The starting design was a nanobody (VHH) modelled against the UPF0225 protein YchJ from Methylophaga frappieri. Every structure and every effect on binding described here came from computation, and none was measured in an experiment.

Target sequence: MATQLMRARYSAFTLGKIDFLLQTLHPDKRQPDDREHLETICATTTWLGLTILANTQQTDTASVEFVAFYDDSPLGQLHERSQFTYETGLWFYRDGLILPPVSLPRNAVCLCGSGLKFKRCHGR

Starting nanobody: QVQLQESGGGLVQPGGSLRLSCAASGSLVRSFIMGWYRQPPGKQREWVATISLKGELIYADSVKGRFAISRDNAKNTVYLQMNDLKPEDTAVYYCNAQLMDHKSWGQGTQVTVSS

Predicted structure:
């Protein structure tokens, strides 16, 4: 399932599993500098959580909309609608469209695990 | 989505200095890992410098001590100050913005170091 691949790729970003990220990127989208790019992202970004907002799936294509949060002040987010293809028994990530930031409740508990409300932590 | 435009390249003598600029539009530079790369004649593009989301400055060994990356959030611009330039610094220099799987590249600016 494309959503399972999206979650697995997110985990790979958090754990620095570069080979997995390269293997699950569609061959048509690979570039010579992909390894260096992914190494930089994994070394310099602290991800705080992933939320899948929507998905649609056809026989051999899928769209997954998600928001991923990263540690920054104010809270960083990547809101993306990603495209996936199913080929030869495997799902591949192709590309995605970055979408405007989602609104977050100020009184919800902050994603950093501090125990503080968002408005008093990453939502100041 | 983020669009990048480099400027400031040119011809300079060995030992000289140049300041490259990377003006961004469509998004804020502070929201990306920003970097400079270069492609010497006949070689693959190579990493030069990075400024992380939290502002850490990281340099390739070949330019450490001579080059400085910086960010001006008010102008939405990233800079590369290049000092003590050598012929081996001759390359097209590219600005880069990265977040997760997303990469954006500028069109590049030529730096030529020769007598």
């Amino acid at each position: 399932m494309a959503t399972q691949l999206m979650r697995a790729r997110y985990s790979a970003f958090t754990l620095g599993k570069i080979d997995f990220l390269l293997q699950t990127l569609h061959p048509d989208k690979r570039q010579p500098d992909d390894r260096e790019h992914l190494e930089t992202i994994c070394a310099t970004t602290t991800w705080l959580g992933l939320t899948i907002l929507a998905n649609t799936q056809q026989t051999d294509t899928a769209s997954v909309e998600f928001v991923a949060f990263y540690d920054d002040s104010p809270l960083g987010q990547l809101h993306e609608r990603s495209q996936f293809t199913y080929e030869t028994g495997l799902w591949f990530y192709r590309d995605g469209l970055i979408l405007p930031p989602v609104s977050l409740p100020r009184n919800a508990v902050c994603l950093c695990g501090s125990g503080l409300k968002f408005k008093r932590c990453h939502g100041r | 989505q983020v669009q990048l435009q480099e400027s400031g390249g040119g011809l300079v003598q060995p030992g000289g200095s140049l300041r490259l600029s990377c003006a961004a539009s469509g998004s804020l530079v502070r929201s990306f890992i920003m970097g400079w790369y270069r492609q010497p004649p006949g070689k693959q593009r190579e990493w030069v410098a990075t400024i992380s989301l939290k502002g850490e400055l990281i340099y390739a060994d070949s330019v450490k001590g001579r080059f400085a990356i910086s960010r001006d959030n008010a102008k939405n611009t990233v800079y590369l100050q290049m000092n003590d330039l050598k012929p081996e610094d001759t390359a097209v220099y590219y600005c880069n913005a990265q977040l997760m799987d997303h990469k954006s590249w500028g069109q590049g600016t030529q730096v030529t170091v020769s007598s």

Residues were numbered sequentially along each chain, without an antibody numbering scheme. The binder sat mainly on its CDR3 loop, where L99 and M100 lay against a hydrophobic patch formed by target F13, W47, F66, Y70 and L78. Beside them, binder D101 paired with target R9, binder H102 hydrogen-bonded to target E80, and binder K103 formed salt bridges with target D33 and D34. CDR1 and CDR2 met the target helix bearing I41 and T44 and the stretch from Y70 to S73.

In trial 1, the mutation D101->W was predicted to be damaging. The binder's aspartate had formed a salt bridge with target R9 while resting against F13 and Y93. The tryptophan variant could not be placed reliably on the target, so its contacts were unknown, but lost charge and added bulk were both plausible causes. The starting design remained the baseline.

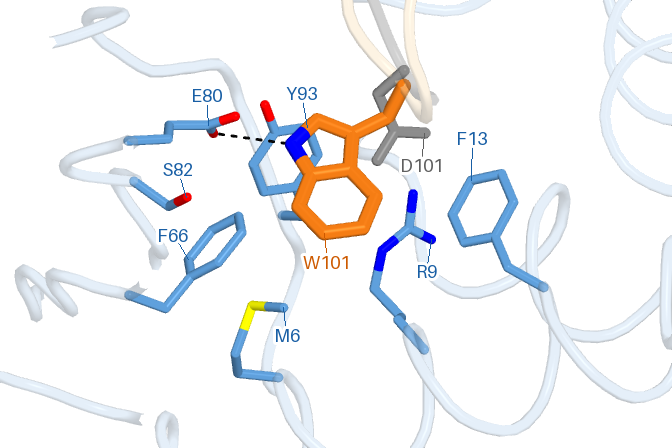
Binder D101->W near target R9, F13 and Y93, with the old side chain in gray, the new one in orange and target residues in blue. Here and below, any dashes link polar atoms that lie close in one sampled model; the text follows the consensus of the predictions, so the two can differ.

Trial 2 combined S31->T with M100->I, and computed binding went down sharply. Binder S31 had only grazed target Y70, whereas M100 had reached in among target F13, W47, F66 and L78. No dependable pose emerged for the variant. A shorter, beta-branched isoleucine may have fitted that pocket poorly, although the mutations were not tested separately.

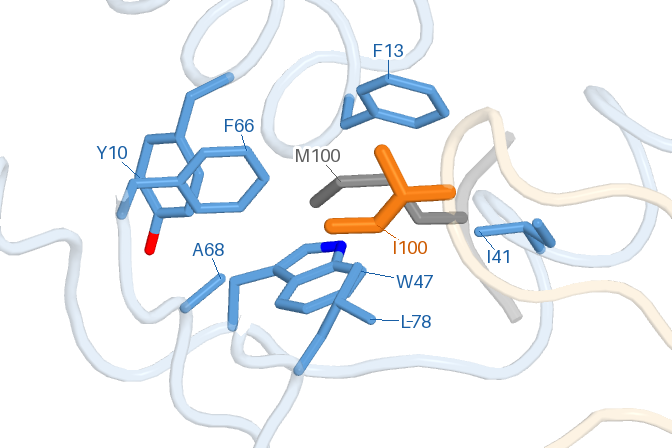
Binder M100->I among target F13, W47, F66 and L78.

S31->N and L99->G, made together in trial 3, lowered computed binding. Binder L99 had lain against target Y70 and L78, and the variant's position on the target was uncertain. Glycine removed a hydrophobic side chain and probably loosened CDR3, though the asparagine could also have contributed.

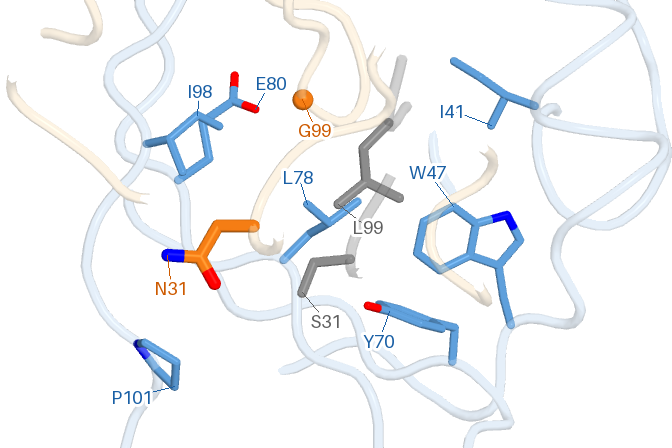
Binder L99->G and S31->N with target W47, Y70, L78 and P101.

Trial 4 introduced S31->R and L99->I, a pair predicted to be advantageous, and both entered the baseline. Binder R31 reached target P101, while I99 kept the leucine's contacts with target Y70 and L78 and added W47. This extra packing may have outweighed the loss of hydrogen bonds from binder Q1 and R30 to the target backbone.

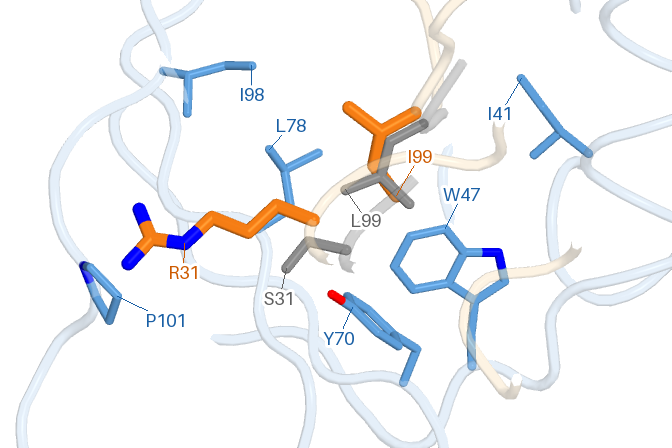
Binder L99->I and S31->R with target W47, Y70, L78 and P101.

With N96->R and Q98->T in trial 5, computed binding went up, and the pair was carried forward. Binder N96 had scarcely reached target H37, but the arginine lay against it and formed salt bridges with target D33 and E36. Binder T98 hydrogen-bonded to H37 while giving up the glutamine's contact with target I41, and binder Y37 gained a hydrogen bond to E36. Placing a positive charge beside this acidic patch was a likely source of the gain.

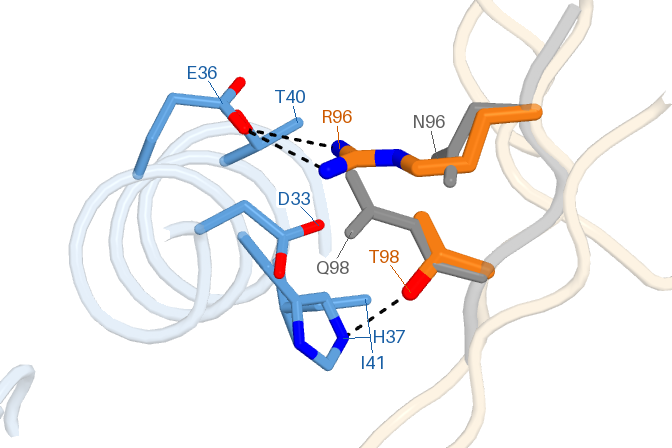
Binder Q98->T and N96->R beside target D33, E36 and H37.

The single mutation I33->V in trial 6 was predicted to be advantageous and joined the baseline. Both side chains touched target I41, so the local contacts did not explain the result. Binder I99 picked up contact with target W47, which came and went between models, suggesting that the smaller residue let the loops settle differently.

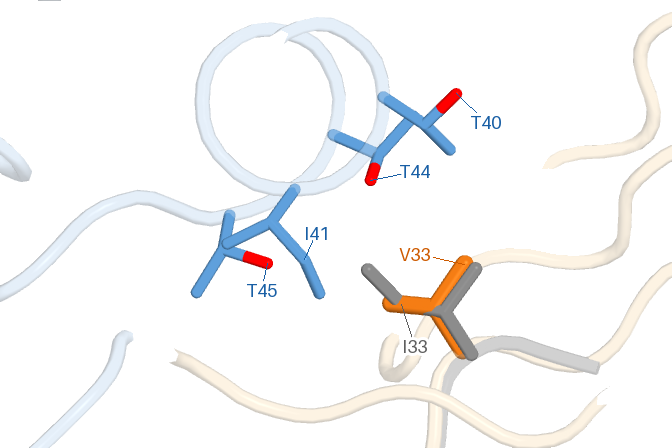
Binder I33->V beside target T40, I41, T44 and T45.

Trial 7 paired L53->S with M100->W, and computed binding fell. Binder W100 retained the methionine's contacts and extended to target M6 and Y10. Binder S53, however, lost the leucine's packing against target T45 and Y70. Either that loss or crowding by the large indole ring could have been responsible, and neither mutation was kept.

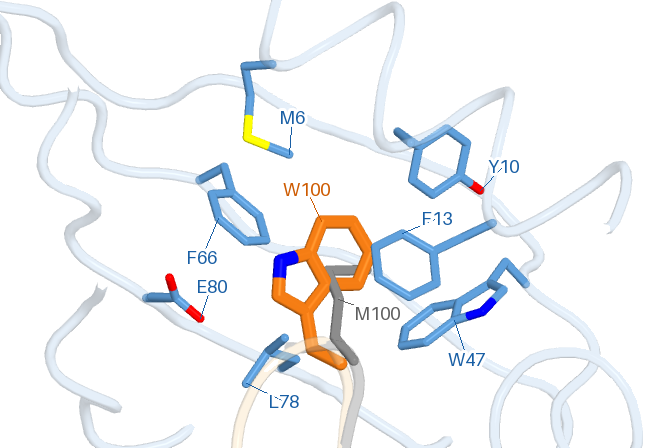
Binder M100->W among target M6, Y10, F13, W47, F66 and L78.

In trial 8, R30->Q with H102->K was predicted to be strongly damaging. Binder Q30 lacked the arginine's salt bridge to target D72 and its hydrogen bond to the S73 backbone. Binder K102 found a salt bridge with target D95 but gave up the histidine's hydrogen bonds to target E80 and H37. The new charge pair apparently did not make up for the polar contacts lost across both loops.

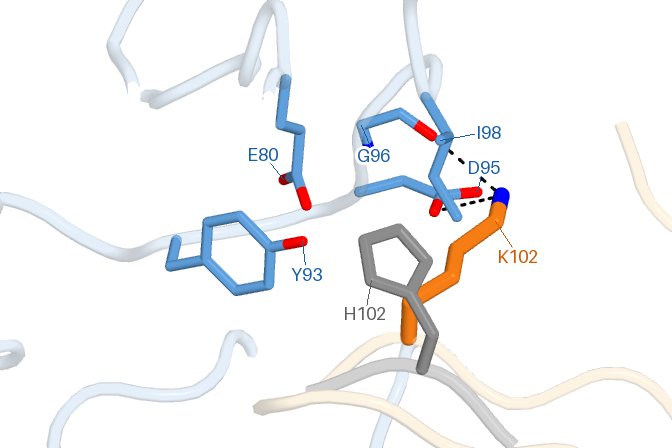
Binder H102->K near target E80, D95, G96 and I98.

Computed binding went down in trial 9, which tested M34->A and D101->T. Binder T101 stayed against target F13 and Y93 and hydrogen-bonded to the latter, but the salt bridge to R9 was gone. CDR1 contacts also shifted, with binder L28 engaging the target as R31 and F32 let go. The result was consistent with a need for negative charge at binder position 101, although shortening M34, which had no stable target contact, might have disturbed the nanobody's own core.

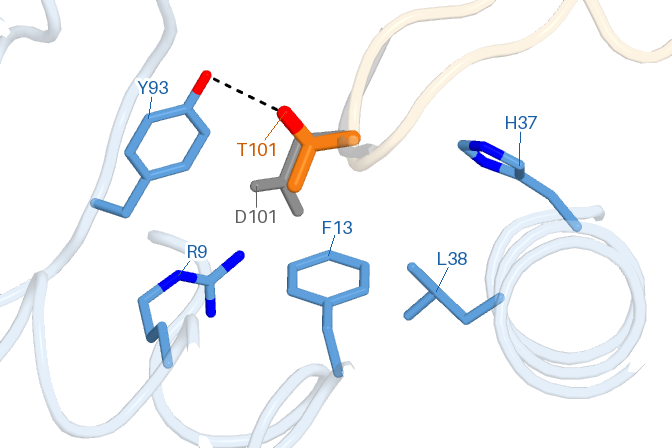
Binder D101->T near target R9, F13 and Y93.

Trial 10 brought in S52->T and T98->L, which raised computed binding and became part of the baseline. Binder T52 rested against target T44, which the serine had only brushed. Binder L98 lay on target H37 and T40, where the threonine had met H37 and I41. Both mutations added nonpolar surface along the same target helix, and their contributions could not be separated.

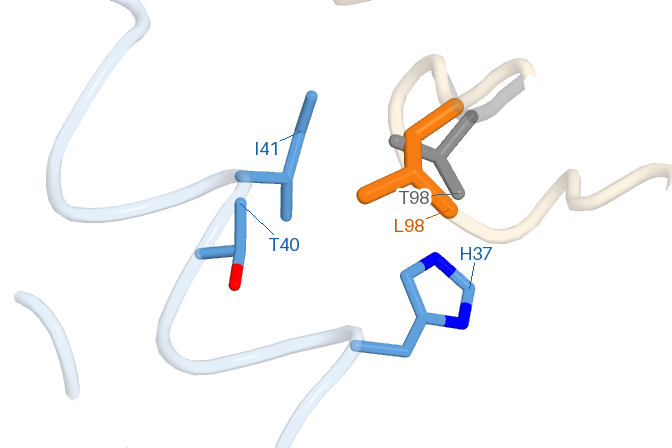
Binder T98->L beside target H37, T40 and I41.

The combination of L28->D and L53->W in trial 11 was predicted to be damaging. Binder W53 kept the leucine's contacts with target T45 and Y70, added I41 and D72, and hydrogen-bonded to the T44 backbone. Binder position 28 had no lasting target contact before or after. Elsewhere, binder Q1 lost target L97 and binder I99 lost target W47, so the cost may have been indirect. The baseline was unchanged.

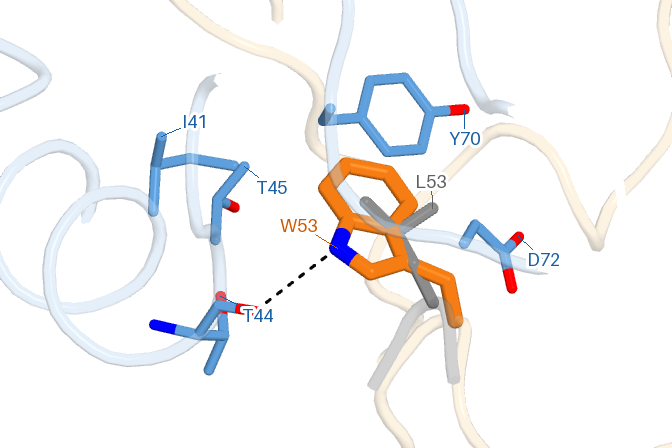
Binder L53->W with target I41, T44, T45, Y70 and D72.

After M100->D and K103->L in trial 12, computed binding dropped steeply. The variant had no reliable placement, leaving only the old contacts to interpret. Aspartate put a charge where binder M100 had occupied a hydrophobic pocket, and leucine removed the charge with which binder K103 had paired with target D33 and D34. Either mismatch could have been costly.

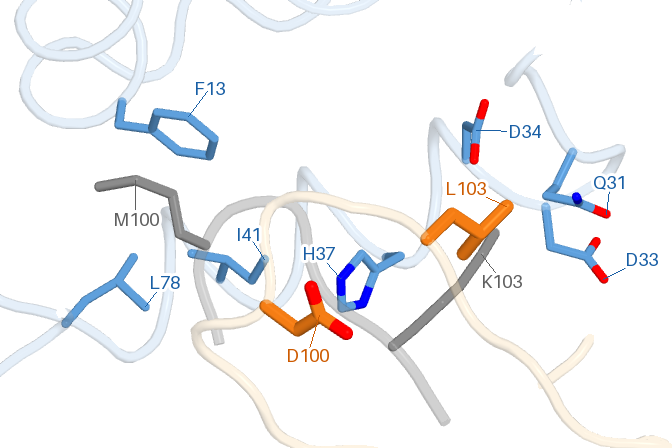
Binder M100->D and K103->L with target F13, D33, D34, H37 and L78.

Trial 13 tested L53->W with E56->R, a pair that was predicted to be advantageous and was adopted. Binder W53 covered target T45, Y70 and D72 and hydrogen-bonded to T45, while neighbouring K54 gained contacts with D72. Binder R56 only skimmed target A43 and T44, where the glutamate had made no stable contact, and binder V33 lost its packing against target I41. Because the same tryptophan had been added to the same baseline in trial 11, the partner mutation evidently mattered. One possibility was that this acidic target surface favored a more positive binder.

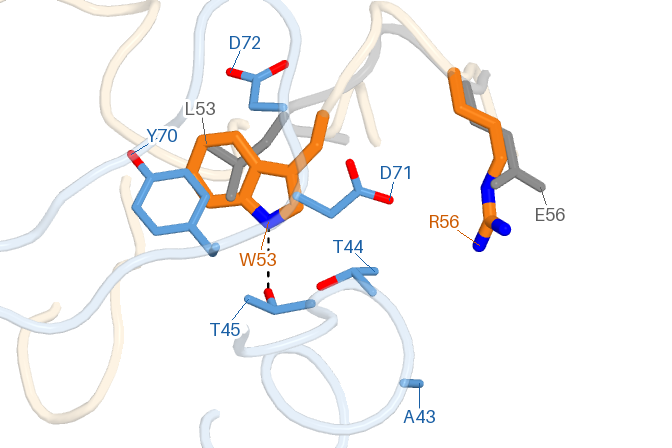
Binder L53->W and E56->R with target A43, T44, T45, Y70 and D72.

V33->L, in trial 14, was predicted to be tolerated, with essentially no change in binding. The binder's valine had made only glancing contact with the target from T40 to T45, whereas leucine settled against T44. Binder R30 and R31 also gained polar contacts, but these additions brought no clear net benefit, and the baseline kept valine.

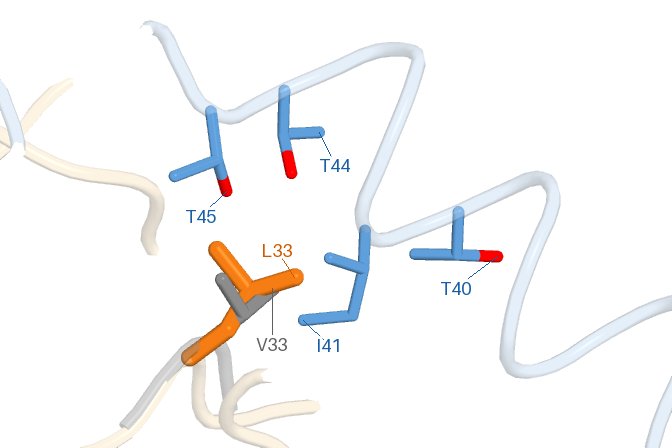
Binder V33->L beside target T40, I41, T44 and T45.

Trial 15 combined T52->V and L98->F, and computed binding declined. Binder V52 still met target T44 but lacked the threonine's hydroxyl. Binder F98 held target H37 and I41 while losing T40, and binder Y37 no longer lay against target E36. A rigid ring may have suited this helix face less well, although the valine could not be excluded as the cause.

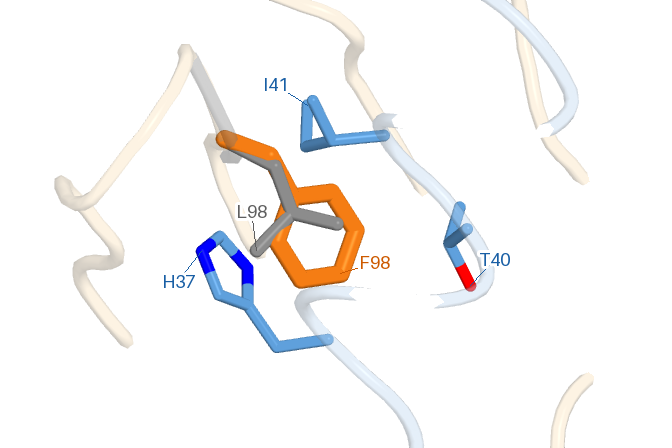
Binder L98->F beside target H37, T40 and I41.

Computed binding stayed about level with L98->S in trial 16, and leucine remained in the baseline. The serine kept contact with target I41, lost T40, and replaced packing against H37 with a hydrogen bond. Binder R96 gained contact with H37 but lost its salt bridge to target D33. A small polar residue thus seemed able to stand in for a hydrophobic one here.

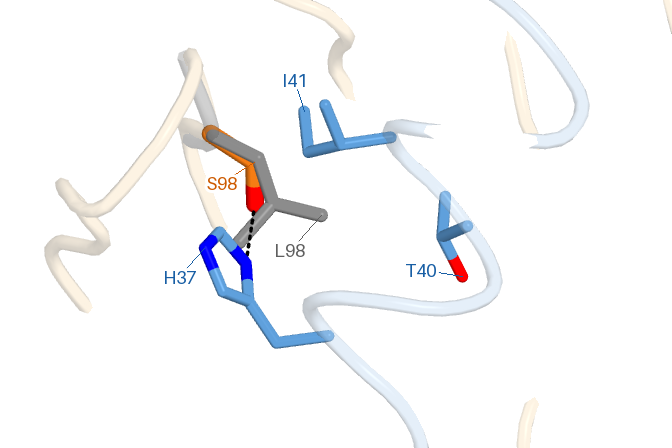
Binder L98->S beside target H37, T40 and I41.

In trial 17, F32->G and K54->R were together predicted to be severely damaging. Binder R54 preserved the lysine's salt bridge to target D71 and its backbone hydrogen bond to D72. Glycine, by contrast, abolished the contact between binder F32 and target I98, and binder R31 and Y37 lost their packing against target P101 and E36, respectively. Removal of the aromatic ring, perhaps with a loosening of CDR1, was the likelier cause.

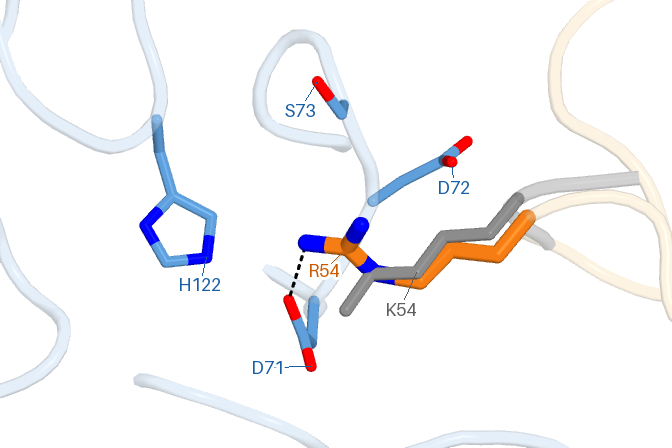
Binder K54->R near target D71, D72 and S73.

Trial 18 paired F32->M with L98->F, and computed binding went down markedly. Binder F98 touched the same target residues as the leucine, namely H37, T40 and I41, but binder M32 did not maintain the contact with target I98. This again suggested a role for the ring of F32, with the caveat that F98 had also been part of the unfavorable pair in trial 15.

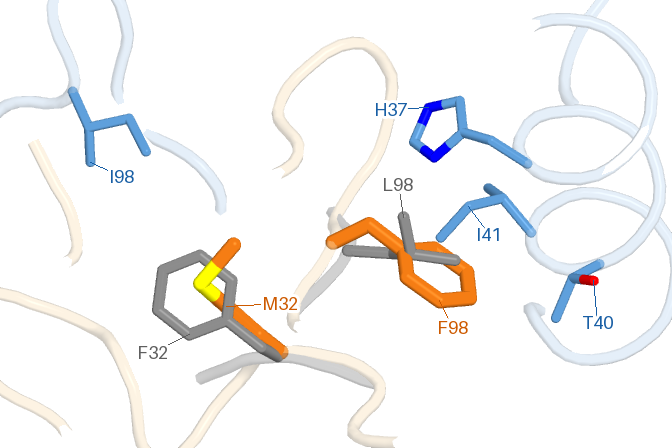
Binder L98->F and F32->M with target H37, T40, I41 and I98.

The best design overall was the baseline established in trial 13. It carried S31->R, I33->V, S52->T, L53->W, E56->R, N96->R, Q98->L (by way of threonine) and L99->I. Its computed binding was far above that of the starting design, and its interface was modelled with confidence.

Final nanobody: QVQLQESGGGLVQPGGSLRLSCAASGSLVRRFVMGWYRQPPGKQREWVATITWKGRLIYADSVKGRFAISRDNAKNTVYLQMNDLKPEDTAVYYCRALIMDHKSWGQGTQVTVSS

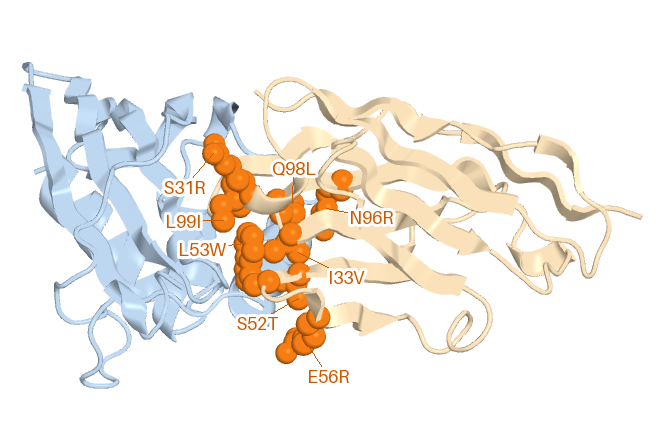
The whole final complex, with the target in pale blue, the binder in pale orange and the side chains that differ from the start as orange spheres.

Taken together, the predictions favored a binder with a hydrophobic CDR3 center surrounded by matched polar groups. At the center, they favored flexible M100 in the pocket of target F13, W47, F66 and L78, with I99 against target W47, Y70 and L78. Around it, they favored acidic D101 facing target R9, H102 hydrogen-bonding to target E80, and basic R96 and K103 facing target D33, D34 and E36. In the other loops, the preferred arrangement had aromatic F32 on target I98, R31 on target P101, T52 on target T44, a large side chain such as W53 over target T45 and Y70, and basic K54 beside target D71.

Binder positions 33 and 98 were more permissive, with valine or leucine serving about equally at the former and leucine or serine at the latter. The predictions argued against putting isoleucine, tryptophan or aspartate at binder position 100, removing the charge at 30, 101 or 103, replacing F32 or H102, cutting back the side chain at 53 or 99, and placing aspartate at 28 or phenylalanine at 98. Most of these preferences were inferred from paired mutations, so they were less certain for any single residue than for the combinations tested.